# Reading a minibinder interface with a DUF3828 protein

The target is a DUF3828 domain-containing protein from Methylobacterium, and the sequence here may cover just one domain. Its binding site consists mostly of loops, with a mix of charged, polar and hydrophobic side chains.

Target sequence: MKKTILALSLLGYGLAPALAADPGPEATVKKLYAEPHPNHSSVYSKRLQGLFDADAKQANGATGNLDFDYRLNGEPLKPDTVKNLTFKEATEGKDQAKVTVERKGGNGANVIVYDLVREDGGWRVSDAHAIGDRKWQLSTILKGESR

Starting minibinder, 72 residues: MTEDEYFNLARELLAEIKRRLKSNPEAAAEFNEQQKAFREARGTPDSSIMFPGLEEAVRFLEAFLRFLDAQQ

Predicted complex (target, then binder):
């Protein structure tokens, strides 16, 4: 009489982190505010990331056409800044959305509107523009067309 | 002048400087060095040239543009 217990060795890949669920438009823009720098993000559309890359290439190590952090209209991004922002999503069809970002308690003086498209199975930021006294459009700046 | 007016002026001055620097690589290198020094002196080496003070940024950019004008 003998009992031999075979331990079945499971090949334990720890669960690879699941790819994050594709976030909605608001969550996509919030991810952009978590990036340490505004010029590269997986949340940009291919076209918009291409504009950032072209600006960096023509700048050749110098400051590019985009020369401020557009996400806060040139103010530095601080750890507590996002808590003081509102993010308001508007759907413009099944494949297009906008997210309006403004300061809590503000009266519209510092507003950024993000355009989003669906691309590669997720929402992507395709452009941004500022409303108010600091008017600009991100794609126009990156192309070198803003004064 | 308001903060917004300083912001828009700083952007216009930067655009003009960059346009001139396209044809002058020696001045472009000088601009990059002076920008770095300006940001370091203000304690903001990783920030935009516009922070923390837009008026000071405008003054810096105006001075550099005068330097470029004197090179003609």

Every structure and binding outcome here is a prediction, with no laboratory measurement behind it. Each variant mutates the best binder so far, called the incumbent, and is compared with it. The starting design has no reliable placement on the target.

## Variant 1: D to N at position 4

This mutation removes a negative charge from the binder's first helix, where D4 has no established partner. Does predicted binding drop?

Result: No, it holds about steady. The placement remains uncertain, and the starting design stays.

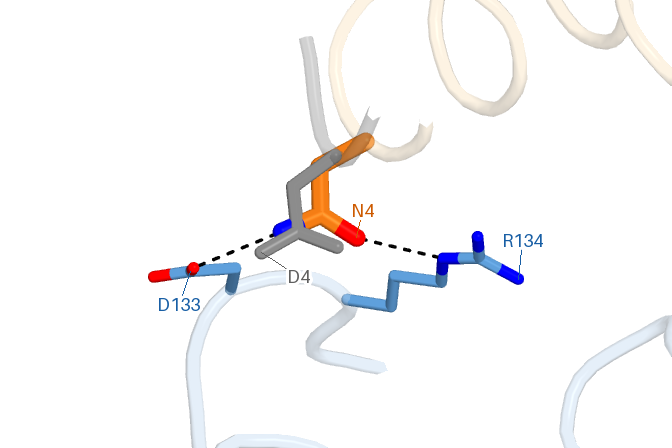
D to N at binder position 4, with the old side chain in gray, the new one in orange and target D133 and R134 in blue. Each close-up shows one of several predicted models, with close polar atoms joined by dashes; a bond that most other predictions lack is treated as absent in the text.

## Variant 2: F to Q at position 7

Binder F7, in the first helix and with no dependable contacts to read, trades its ring for a polar amide. Is the predicted effect on affinity positive, negative, or null?

Result: Negative. Losing hydrophobic surface may matter, but neither design is placed well enough to tell.

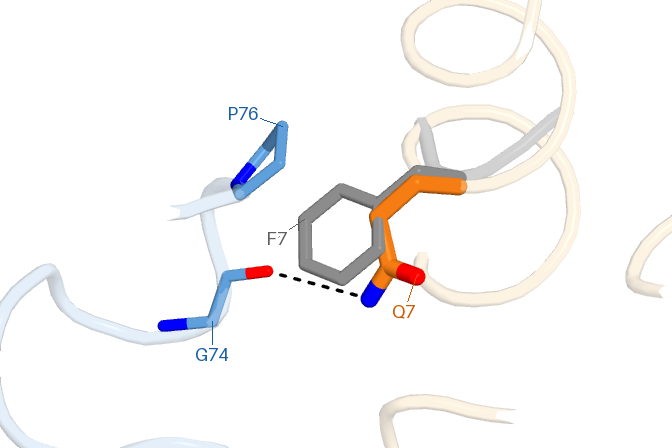
F to Q at binder position 7, with target G74 and P76 and the old binder overlaid on the new pose.

## Variant 3: S to I at position 47 and S to V at position 48

Two serines in a binder loop, their partners unknown, become branched and hydrophobic. What happens to predicted affinity?

Result: It holds roughly steady. No convincing pose emerges, and neither mutation is kept.

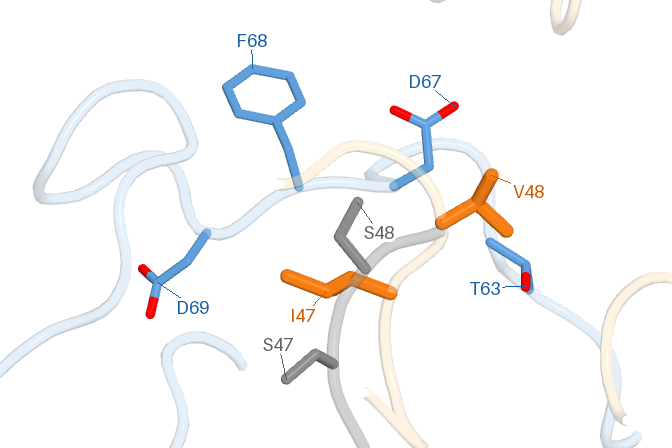
S to I at binder position 47 and S to V at 48, with target T63, D67, F68 and D69 and the old binder overlaid on the new pose.

## Variant 4: F to M at position 7 and E to W at position 12

In the binder's first helix, F7 becomes a flexible methionine and E12 a bulky tryptophan. Neither has assignable contacts beforehand. Is predicted binding weaker or stronger?

Result: Weaker. The pose is still unresolved, and the blame cannot be divided between the mutations.

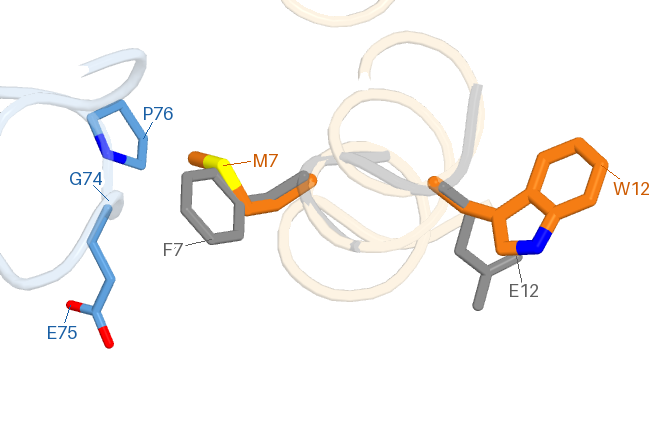
F to M at binder position 7 and E to W at 12, with target G74, E75 and P76 and the old binder overlaid on the new pose.

## Variant 5: S to F at position 48

The binder's loop residue S48, with no known partner, gains an aromatic ring. Does predicted binding drop?

Result: No, it climbs, and this variant becomes the incumbent. The binder now has a credible pose, with F48 against target P38, D67, F68 and D69. The broad ring probably anchors the binder's loop on this patch.

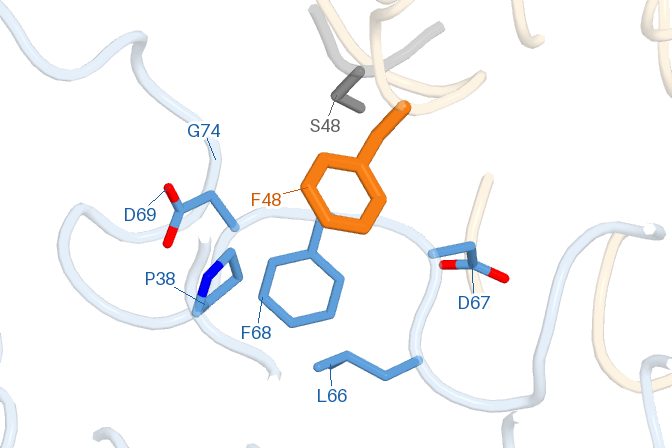
S to F at binder position 48, with target P38, L66, D67, F68, D69 and G74.

## Variant 6: F to I at position 48

Branched isoleucine replaces the binder ring that rests on target P38 and D67 through D69. Is the predicted effect on affinity positive, negative, or null?

Result: Negative. The placement becomes uncertain again, suggesting that hydrophobicity alone is not enough here.

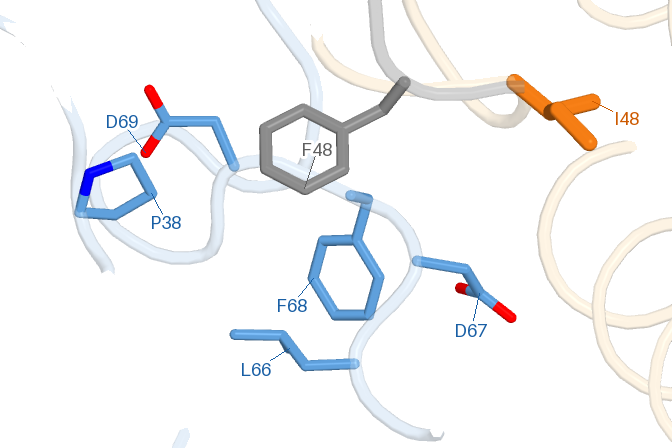
F to I at binder position 48, with target P38, L66, D67, F68 and D69.

## Variant 7: D to N at position 4

In the incumbent, binder D4 forms a salt bridge with target R134 but also touches the like-charged target D133. What happens to predicted affinity with a neutral asparagine?

Result: It stays about level, so the incumbent stands. Binder N4 hydrogen bonds to both residues and still lies against target D133. New hydrogen bonds and reduced repulsion may offset the lost salt bridge.

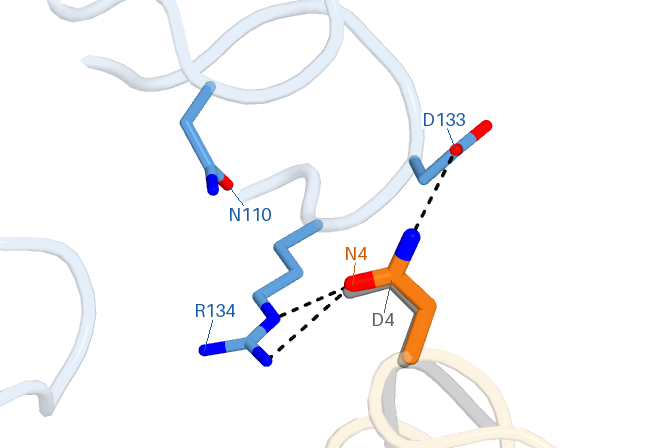
D to N at binder position 4, with target N110, D133 and R134.

## Variant 8: D to S at position 4

A smaller serine replaces binder D4 beside target D133 and R134. Is predicted binding weaker or stronger?

Result: Neither, and D4 stays. The serine touches target D133 and hydrogen bonds to target R134. Elsewhere, binder R11 gains contact with target R147, while binder F48 loses target D69. Position 4 seems to accept several small polar residues.

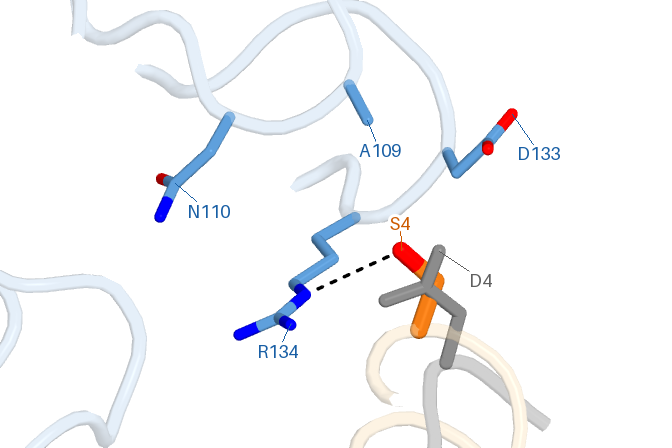
D to S at binder position 4, with target A109, N110, D133 and R134.

## Variant 9: D to E at position 4 and Q to T at position 35

Binder D4, next to target D133 and R134, grows longer. Binder Q35, which hydrogen bonds to target T63 from the second helix, grows shorter. Does predicted binding drop?

Result: Yes, it drops sharply, and no trustworthy pose remains. Threonine may fall short of target T63, or glutamate may fit poorly beside target D133, but the pair cannot separate these explanations.

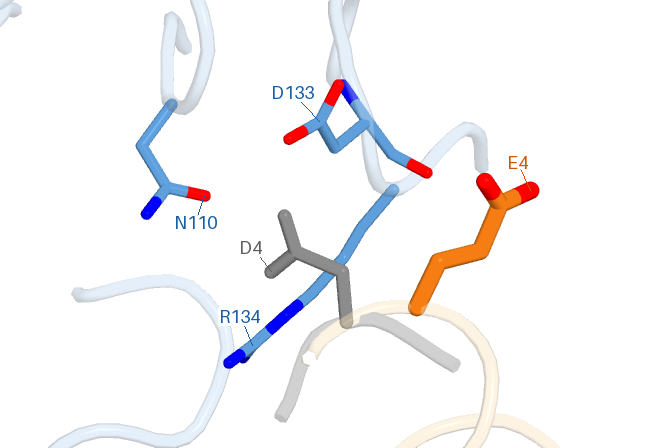
D to E at binder position 4, with target N110, D133 and R134.

## Variant 10: F to L at position 48

Leucine takes over from binder F48, which contacts target P38 and D67 through D69. Is the predicted effect on affinity positive, negative, or null?

Result: Negative. The binder loses its clear placement. Like isoleucine, leucine lacks the flat face that this patch appears to prefer.

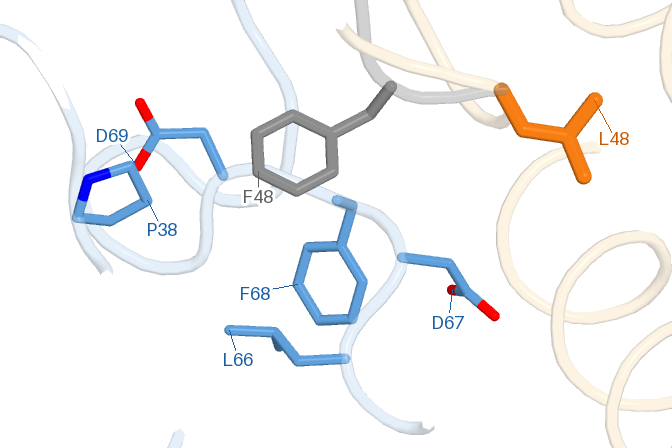
F to L at binder position 48, overlaid on the earlier design's pose, with target P38, L66, D67, F68 and D69.

## Variant 11: F to G at position 48

Glycine removes the binder side chain covering that same target patch. What happens to predicted affinity?

Result: It falls, and the pose is uncertain. The missing ring is again the likely cause, perhaps compounded by a floppier loop.

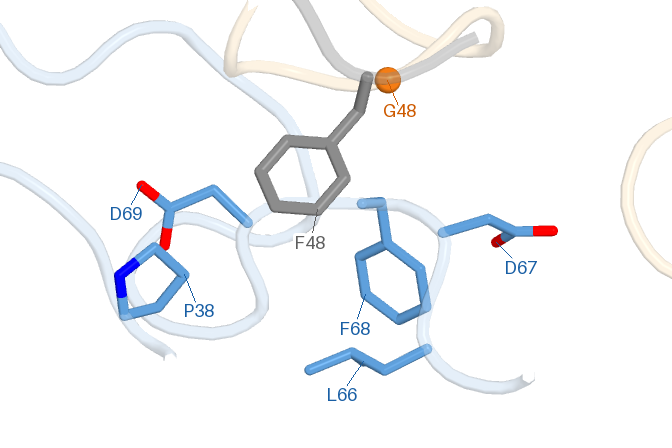
F to G at binder position 48, with target P38, L66, D67, F68 and D69.

## Variant 12: N to D at position 8 and L to P at position 14

Both mutations sit in the binder's first helix, where N8 hydrogen bonds to the backbone of target D133 and L14 touches target D67. Is predicted binding weaker or stronger?

Result: Much weaker, with no dependable pose. Proline may disrupt the helix, and aspartate may repel target D133. Either or both could be responsible.

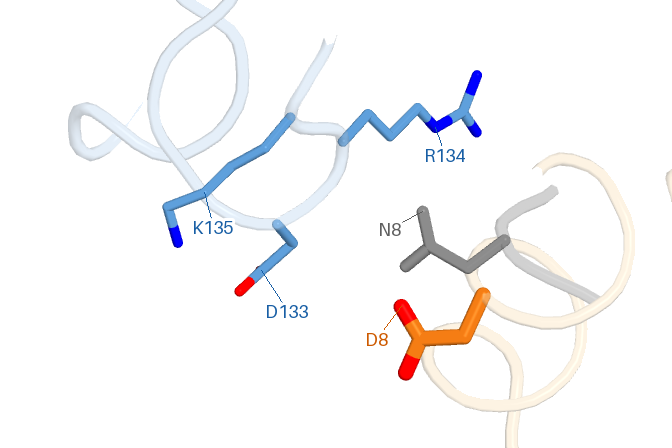
N to D at binder position 8, overlaid on the earlier design's pose, with target D133, R134 and K135.

## Variant 13: F to D at position 7

Binder F7 nestles against target F68, R134 and W136. Does predicted binding drop when it becomes aspartate?

Result: Yes, it drops steeply, and the placement is no longer reliable. Even with an arginine nearby, a short, charged side chain probably cannot replace a ring among aromatic neighbors.

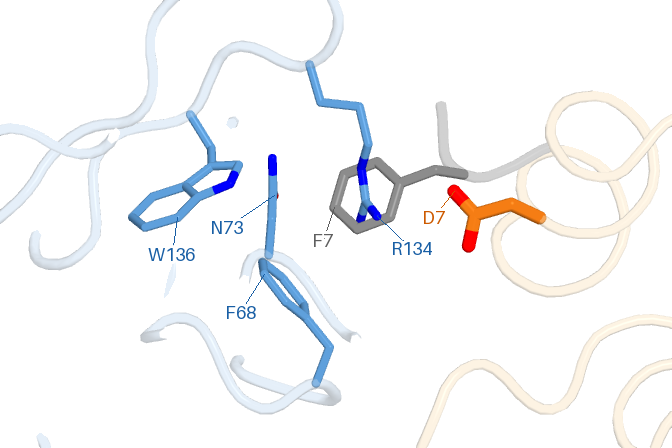
F to D at binder position 7, with target F68, N73, R134 and W136.

## Variant 14: L to Y at position 14

Binder L14, resting against target D67, becomes a longer aromatic residue tipped with a hydroxyl. Is the predicted effect on affinity positive, negative, or null?

Result: Strongly positive, making this the new incumbent. Binder Y14 lies against target N65 and D67 and hydrogen bonds to the backbone of target T63 and G64. Tyrosine plausibly suits this loop because it can both cover the surface and reach exposed backbone groups.

Other contacts shift too. Binder K18 gives up its hydrogen bond to target G64 and salt bridge with target D67, bonding instead to the backbone of target T63. Binder R39 also hydrogen bonds to that threonine, and binder R11 meets target I141.

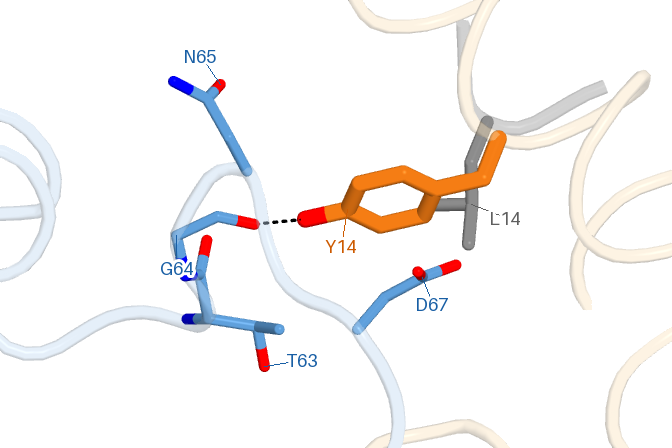
L to Y at binder position 14, with target T63, G64, N65 and D67.

## Variant 15: A to G at position 10 and N to E at position 32

Binder A10, in the first helix, makes no consistent target contact, while binder N32, in the second, touches target A62. What happens to predicted affinity when both change?

Result: It rises substantially, and both mutations join the incumbent. Binder E32 contacts target A62 and T63, hydrogen bonding to the threonine's side chain and backbone. Binder G10 only grazes target D67. Binder Y14 switches from the backbone of target T63 to its side chain, and binder R39 loses its bond there.

Glutamate's longer reach is a tempting explanation, but neither mutation is tested alone.

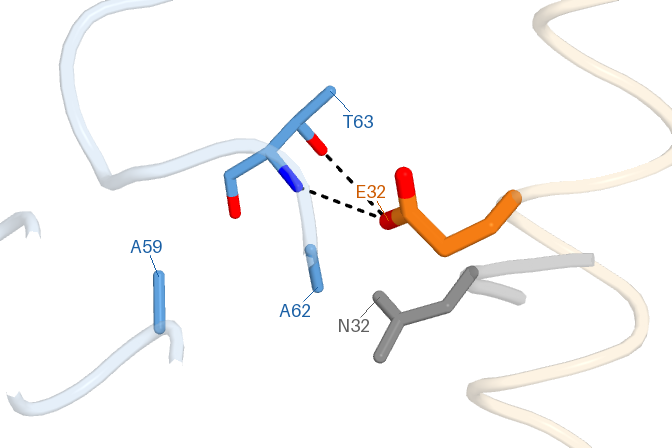
N to E at binder position 32, with target A59, A62 and T63.

## Variant 16: Y to L at position 14

Binder Y14, now hydrogen bonded to target T63 and G64 and touching target N65 and D67, returns to leucine. Is predicted binding weaker or stronger?

Result: Much weaker. Leucine keeps only the contact with target D67. Binder K18 regains its salt bridge there but loses its bond to target T63, and binder E32 no longer sits snugly against that threonine. Tyrosine appears to support the surrounding network as well as its own contacts.

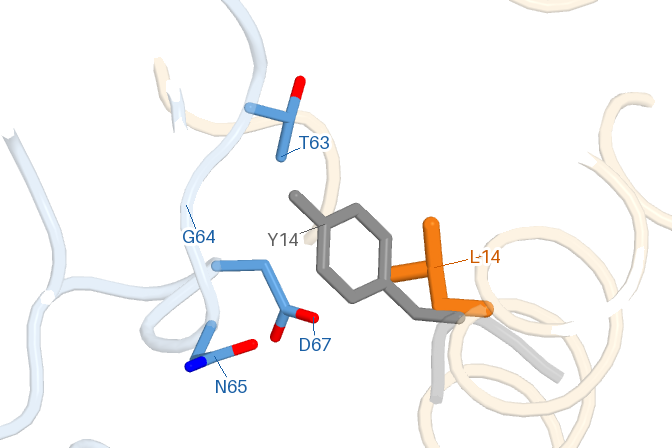
Y to L at binder position 14, with target T63, G64, N65 and D67.

## Variant 17: F to D at position 7

Aspartate replaces binder F7 again, now in a design carrying G10, Y14 and E32. The ring's partners are still target F68, R134 and W136. Does predicted binding drop?

Result: Yes, it drops heavily, leaving no reliable pose. The added contacts elsewhere apparently cannot compensate for a charge in place of this ring.

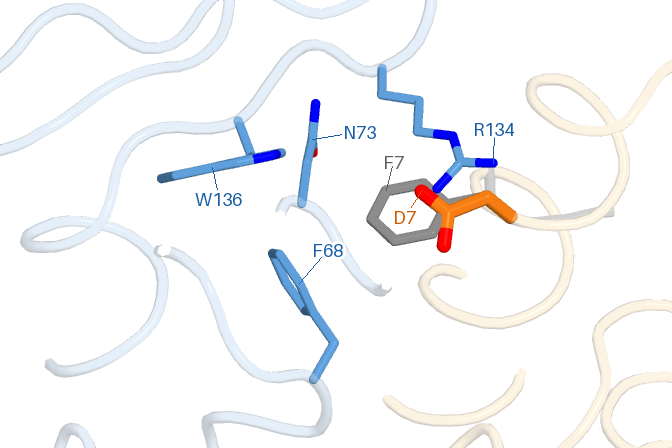
F to D at binder position 7, overlaid on the earlier design's pose, with target F68, N73, R134 and W136.

## The final incumbent

Variant 15 is the best overall, with a confidently modelled interface and far better predicted binding than the start. It carries A to G at position 10, L to Y at position 14, N to E at position 32 and S to F at position 48.

Final sequence: MTEDEYFNLGRELYAEIKRRLKSNPEAAAEFEEQQKAFREARGTPDSFIMFPGLEEAVRFLEAFLRFLDAQQ

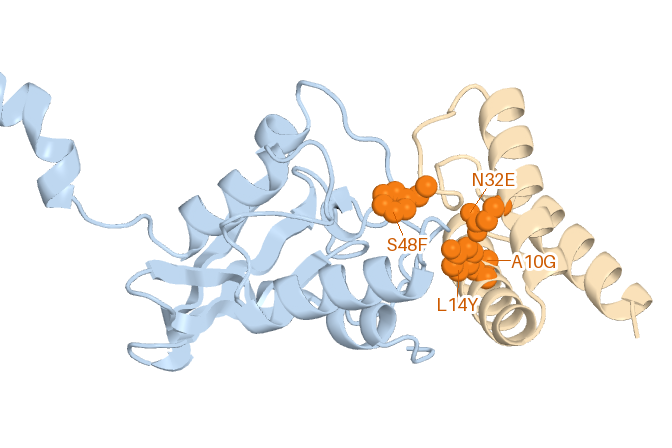
The final complex, with the target in pale blue, the binder in pale orange and side chains that differ from the start as orange spheres.

## What this target wants from a binder

The predictions favor aromatic side chains at binder positions 7, 14 and 48. F7 sits against target F68, R134 and W136, while F48 covers target P38 and L66 through D69. Y14 combines a ring with hydrogen bonding along the target loop around T63 and G64.

Polar contacts surround these anchors. Binder K18, E32 and Q35 converge on target T63, although the evidence favors E32 only together with G10. Binder N8 bonds to the backbone of target D133, and position 4 accepts aspartate, asparagine or serine about equally.

The final model also shows salt bridges from binder R11 to target D67 and from binder E12 to target R147. Binder M50 pairs backbone to backbone with target D67, and binder F51 and P52 rest on target P76. No variant isolates these contributions.

The predictions disfavor glutamine or aspartate at binder position 7, leucine at 14, and small or aliphatic residues at 48. They also disfavor M7 with W12, E4 with T35, and D8 with P14 in the binder, though those warnings apply to the pairs as tested.